Client: The target is a DUF3800 domain-containing protein from Actinomycetes.

Target sequence: MGWCAYVDESEPDPRFAAGTYLLAAAVIETDELHAARAAVAALRLKGQKKLHWRDEGAPRRRRIASSIAALPMMHTIVVKVDKDASSERRRRLCMARLLPELHTAGVTDVYLESREKKQNTGDMELLNGLRRQKALTSDLRIYHVPGPNDALLWVPDVVAGAMGSQLAGEPAYLDMFATTLVVYDA

Starting minibinder: MPLRYLREDDSFEEILEQFALRIEYFRSRKDSNIERYIRYFYRAKKRALGGRSIEEVLRLAERRLEERR

In silico complex, binder last:
Amino acid sequence: MGWCAYVDESEPDPRFAAGTYLLAAAVIETDELHAARAAVAALRLKGQKKLHWRDEGAPRRRRIASSIAALPMMHTIVVKVDKDASSERRRRLCMARLLPELHTAGVTDVYLESREKKQNTGDMELLNGLRRQKALTSDLRIYHVPGPNDALLWVPDVVAGAMGSQLAGEPAYLDMFATTLVVYDA
Amino acid sequence: MPLRYLREDDSFEEILEQFALRIEYFRSRKDSNIERYIRYFYRAKKRALGGRSIEEVLRLAERRLEERR
Repeated sequence: MGWCAYVDESEPDPRFAAGTYLLAAAVIETDELHAARAAVAALRLKGQKKLHWRDEGAPRRRRIASSIAALPMMHTIVVKVDKDASSERRRRLCMARLLPELHTAGVTDVYLESREKKQNTGDMELLNGLRRQKALTSDLRIYHVPGPNDALLWVPDVVAGAMGSQLAGEPAYLDMFATTLVVYDA
Repeated sequence: MPLRYLREDDSFEEILEQFALRIEYFRSRKDSNIERYIRYFYRAKKRALGGRSIEEVLRLAERRLEERR
């Protein structure tokens, strides 16, 4: 029985979290995927192509966070604070921490929102490097998916957004995930 | 100690306390997924738990719940 992870990044407001880069992974068993995807897709308002935490007001954020927190998912956030490193370097450091932790937890399939071809290739090169270092095995794989195409990719956006809100002094959203969340530093 | 998300630098004792709190929380809600959640967190924290089996970890967490009552 396999575990899947859906991953998204966030750079929270620098006024409260200068130099901070987040990767959030939402982890779920394969037999729960269909129901969870449908539940998340149903949170979308008419005319929205996807959920995006930054675009939502407080009433919507409360509804979205509480609904997602009730799903049978586990969450991992990796945090890197480095004011002097580029976003891509902080991403690489977070990914290098996240992927081995997901592998140890039993994840075999990791879904990321697709970016530009060069950036997606960079993710694959990182994975291959981790395999060569034996930090994880070939049974963990990465897939790049356009964001609107899979509602489960919206889940890590929400969880990363909730962490960003906590860093800005609004902890109520992330508190809803307390029982199912682990946080690492890169 | 209040229920909170797990952190990288949690001590063994803090992890055990947080497992106990999660068991109590999920049981009070009769959440049918409690075993899935506990296995995931056990795997994520296995190194910090000193390689103890999940059965021993659960036994220790249950003892903490009993001591809190």

Consultant: The structures and binding outcomes here are all predictions from modelled complexes, not measurements.

Client: What does Glu8→Arg do in the binder's opening loop?

Consultant: It is predicted to be very harmful. Glu8 forms a salt bridge with target Arg97 and a hydrogen bond to the backbone of Asp185. Arginine loses both and brings a positive charge near Arg97, so attraction probably turns into repulsion. The backbone bond to target Val183 survives.

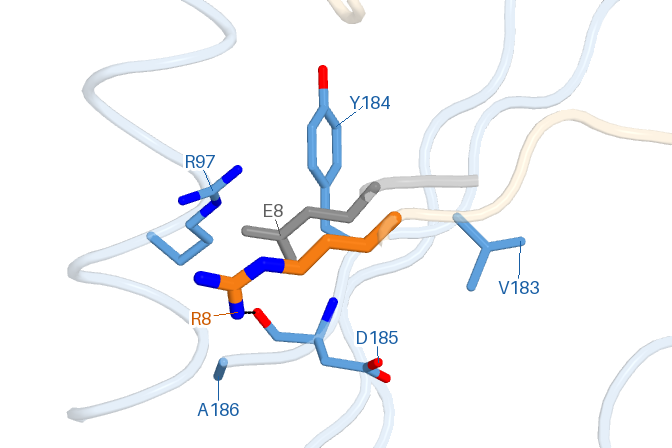
Glu8→Arg beside target Arg97, Val183 and Asp185, with the old side chain gray, the new one orange and target residues blue. These views use one predicted model apiece and draw its polar contacts as dashes; the text goes by what most predictions agree on, which may be fewer bonds.

Client: How about Leu6→Pro in that loop, with Arg22→Val in the first helix?

Consultant: The calculation strongly disfavors the pair and cannot place the binder reliably. In the parent, Leu6 makes backbone hydrogen bonds with target Leu181 and Val183, while Arg22 bonds to the backbone of Ala178 and Thr179. Proline lacks a backbone NH and valine's side chain cannot hydrogen-bond, so either could be responsible.

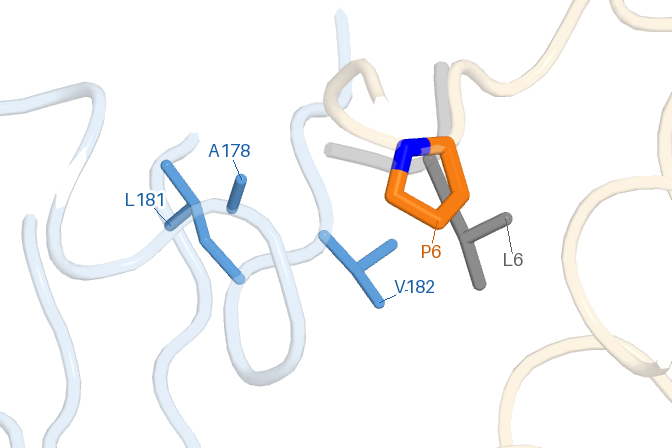
Leu6→Pro near target Ala178, Leu181 and Val182.

Client: And Glu8→Lys?

Consultant: This candidate ranks far lower. Lysine keeps the Val183 backbone bond and lies against target Tyr184, but replaces the salt bridge with a like charge near Arg97. With two basic residues faring similarly, charge is the likely cause.

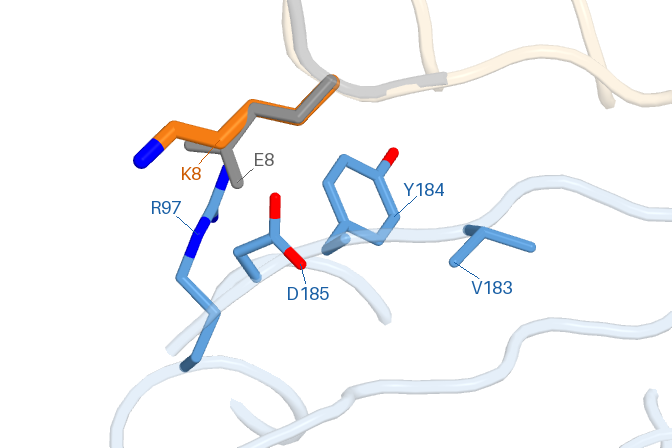
Glu8→Lys with target Arg97, Val183 and Tyr184.

Client: What about Arg36→Ile in the second helix?

Consultant: The predicted effect is negative. Arg36 forms salt bridges with target Glu29, Asp31 and Glu32, whereas isoleucine rests against Trp3, Glu29 and Met74. A purely nonpolar side chain may be a poor match for this partly polar patch.

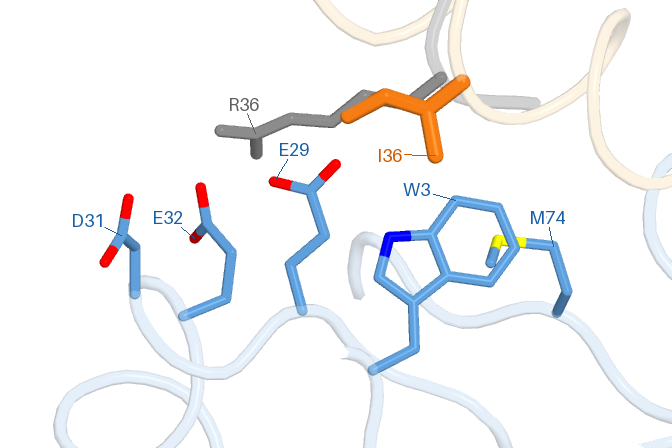
Arg36→Ile among target Trp3, Glu29, Asp31, Glu32 and Met74.

Client: Further along that helix, what does Lys45→Tyr do?

Consultant: The modelled interface deteriorates sharply. Lys45 only grazes target Val182. Tyrosine packs against it, but the binder's neighboring Ala44 loses its backbone hydrogen bond to target Tyr184. The ring's bulk may nudge the helix out of position.

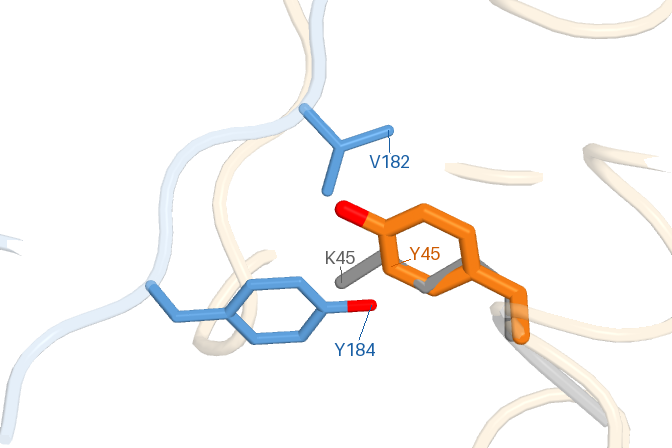
Lys45→Tyr beside target Val182 and Tyr184.

Client: Suppose the opening loop takes Leu3→Asp and Glu8→Gln?

Consultant: Together they are predicted to be very harmful. Leu3 sits against target Ala178 and Thr179, while aspartate just brushes Ala178. Gln8 still hydrogen-bonds to Arg97 but cannot form a salt bridge, and the binder's Ala44 loses its bond to Tyr184. The shares of lost packing and lost charge cannot be separated.

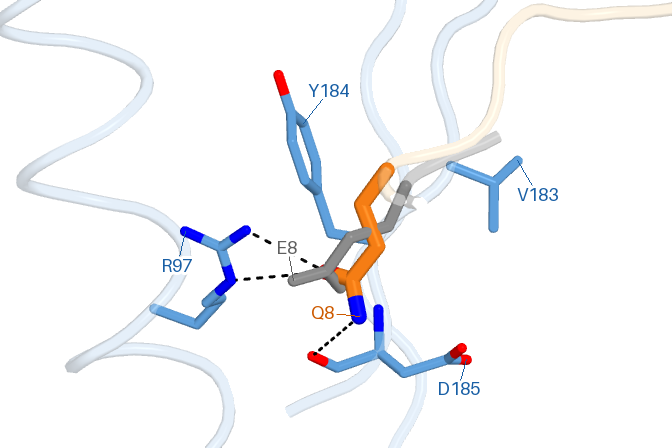
Glu8→Gln with target Arg97, Val183 and Asp185.

Client: How does Arg43→Ile fare in the second helix?

Consultant: It is predicted to be harmless, ranking about level with the parent, which stays unchanged. Arg43 touches target Ala105 and hydrogen-bonds to its backbone. Isoleucine gives up the bond but contacts both Thr104 and Ala105, suggesting that nonpolar packing is enough here.

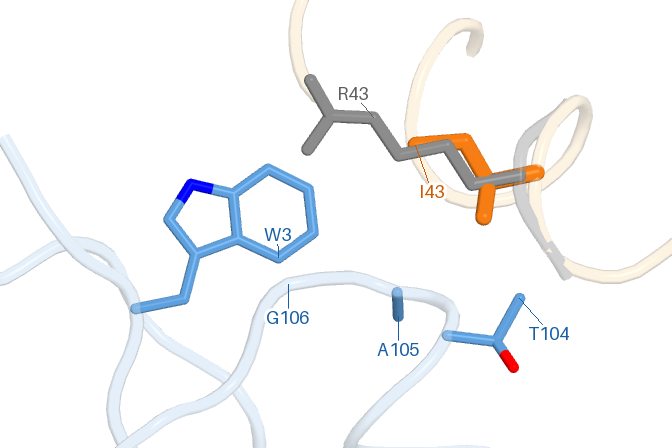
Arg43→Ile next to target Thr104 and Ala105.

Client: What of Tyr25→Trp in the first helix, with Arg36→His?

Consultant: That candidate ranks lower. Tryptophan lies on target Thr179 as tyrosine does, so the larger ring finds no new partner. His36 touches Trp3 and Glu29, with no hydrogen bond replacing the salt bridges. Either mutation could contribute.

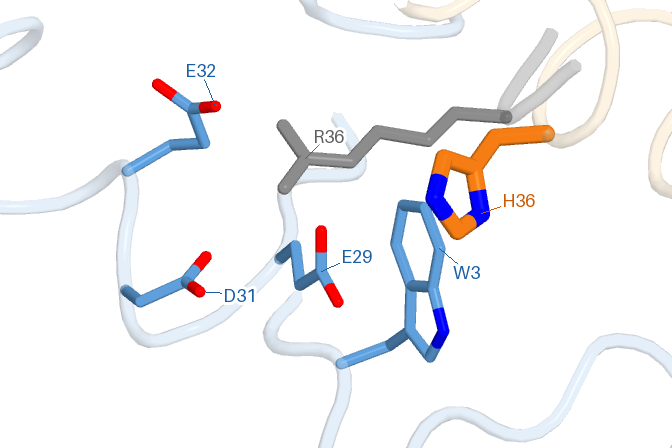
Arg36→His near target Trp3, Glu29, Asp31 and Glu32.

Client: And Arg36→Ala with Phe41→Pro, both in the second helix?

Consultant: The predicted effect is strongly negative. Ala36 has no consistent contact with the target. Phe41 covers target Met74, Thr179 and Thr180, whereas proline only skims Val182. The binder also loses Leu3's contact with Ala178 and Ala44's bond to Tyr184. Proline may distort the helix, though the pair does not isolate that.

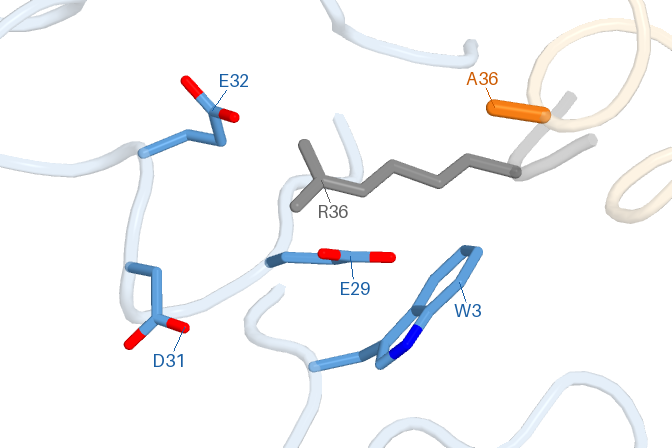
Arg36→Ala with target Trp3, Glu29, Asp31 and Glu32.

Client: What happens with Leu3→Phe?

Consultant: It is heavily disfavored by the calculation. Phenylalanine keeps leucine's contact with target Thr179 but loses Ala178. Elsewhere, the binder's Phe26 leaves Thr179 and Phe41 leaves Met74. The rigid ring may fit poorly enough to shift the surrounding packing.

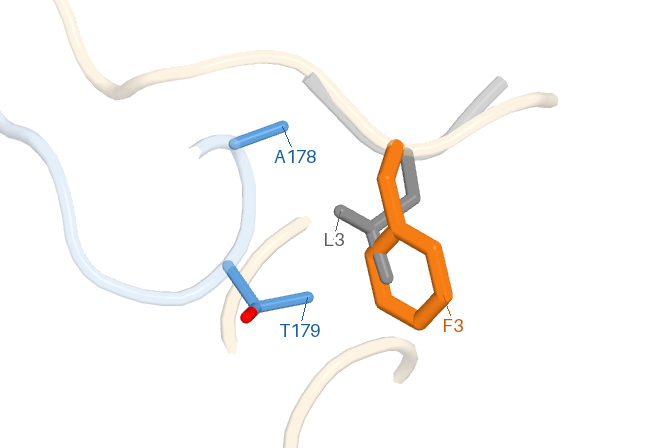
Leu3→Phe beside target Ala178 and Thr179.

Client: How about Tyr5→Leu in the opening loop, with Arg22→His?

Consultant: They rank far lower, and the binder's placement becomes uncertain. The parent's Tyr5 hydrogen-bonds to target Gln166 and nestles against Leu174, Leu181 and Val183. Leucine has no hydroxyl, and histidine may not reach the backbone that Arg22 bonds to, but neither explanation can be checked without a reliable pose.

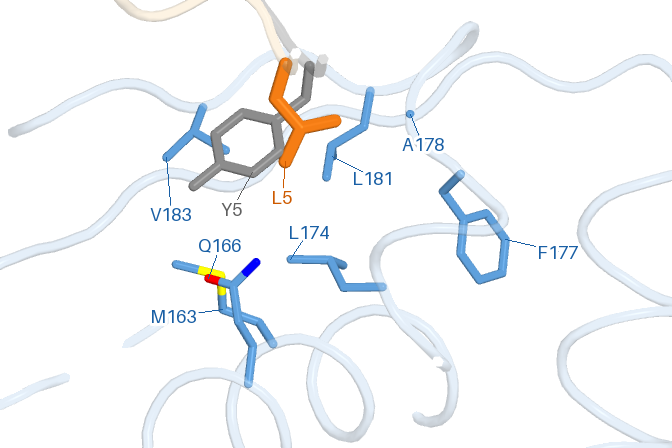
Tyr5→Leu among target Gln166, Leu174, Leu181 and Val183.

Client: And Tyr5→Gln alone?

Consultant: The modelled interface deteriorates. Glutamine touches only target Leu181, losing Leu174, Val183 and the bond to Gln166. Tyrosine probably suits this site because its ring covers the hydrophobic residues while holding a hydroxyl within reach of a polar partner.

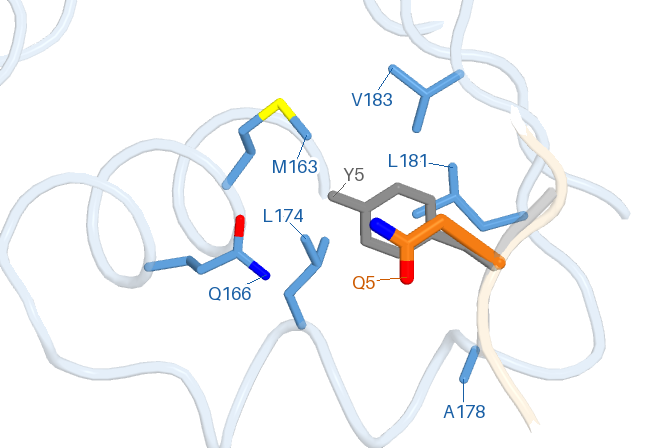
Tyr5→Gln with target Gln166, Leu174, Leu181 and Val183.

Client: What about Arg36→Gln with Arg43→Leu?

Consultant: The pair is predicted to be helpful and becomes the new parent. Gln36 trades the salt bridges for a hydrogen bond to target Trp3 and packing against Trp3 and Met74. Leu43 keeps the contact with Ala105 without the backbone bond, and the binder's Phe41 exchanges Met74 for Leu181.

So the salt bridges at position 36 are dispensable in this combination. The Trp3 bond, which isoleucine and histidine do not make, may compensate, but neither mutation can be credited alone.

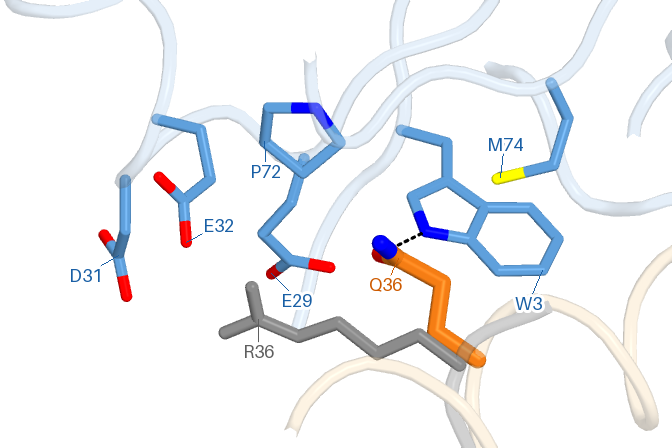
Arg36→Gln near target Trp3, Glu29 and Met74.

Client: On that parent, what do Tyr5→His and Leu6→Arg do?

Consultant: The calculation strongly disfavors them and finds no dependable arrangement of the complex. Histidine is smaller and more polar than the tyrosine that spans target Gln166 and its hydrophobic neighbors. Arginine brings charge where Leu6 rests on Val182. Either might unsettle the loop's pairing with the target strand.

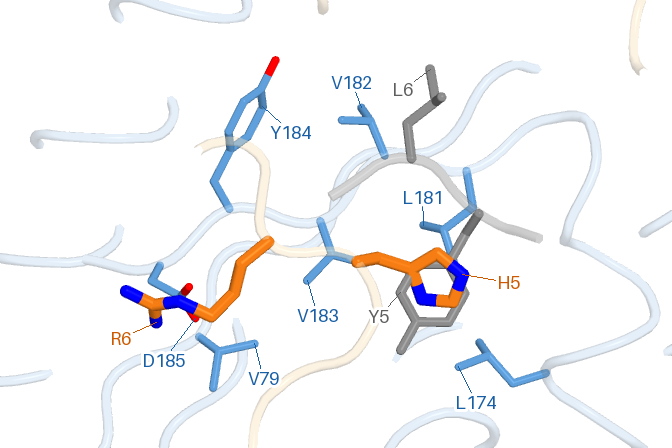
Tyr5→His and Leu6→Arg, laid onto the parent's pose, near target Leu174, Leu181, Val182 and Val183.

Client: And Phe41→Leu?

Consultant: The modelled interface improves, and the mutation is kept. In this parent, Phe41 touches target Thr179, Thr180, Leu181 and Val182, while leucine touches only Thr180. The contacts do not explain the gain, though a smaller side chain might let the helix settle more comfortably.

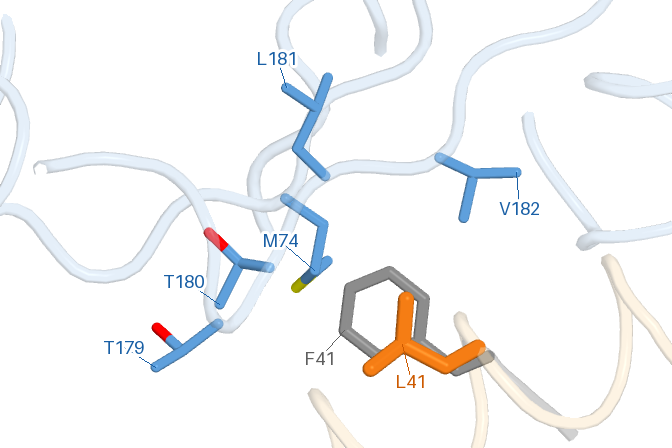
Phe41→Leu beside target Thr179, Thr180, Leu181 and Val182.

Client: Which design comes out best overall?

Consultant: The one carrying Arg36→Gln, Phe41→Leu and Arg43→Leu. It ranks far higher than the start, with a confidently predicted interface.

Its sequence: MPLRYLREDDSFEEILEQFALRIEYFRSRKDSNIEQYIRYLYLAKKRALGGRSIEEVLRLAERRLEERR

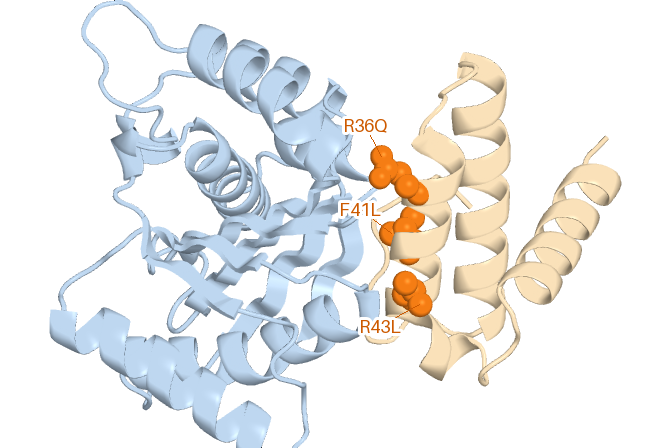
The final complex, with the target pale blue, the binder pale orange and side chains that differ from the start as orange spheres.

Client: What does this target want from a binder?

Consultant: The predictions favor a loop paired with the target strand at Leu181 and Val183, through the backbones of binder Leu6 and Glu8. Around that pairing, they prefer leucine at 3 against Ala178 and Thr179, tyrosine at 5 reaching Gln166, and a negative charge at 8 facing Arg97.

In the first helix, the best design retains Arg22, Tyr25 and Phe26 around target Thr179. In the second, Tyr37 and Tyr40 cover Met74, with Tyr40 bonding to Thr76, although neither is varied here. The calculation favors neutral, polar glutamine at 36 by Trp3 together with leucine at 43 by Ala105, and the smaller hydrophobic leucine over phenylalanine at 41.

It argues against positive charge at 8, a bulky ring at 3 or 45, isoleucine at 36 and giving up Tyr5. Proline at 6 or 41 also looks risky, though each appears only alongside another mutation.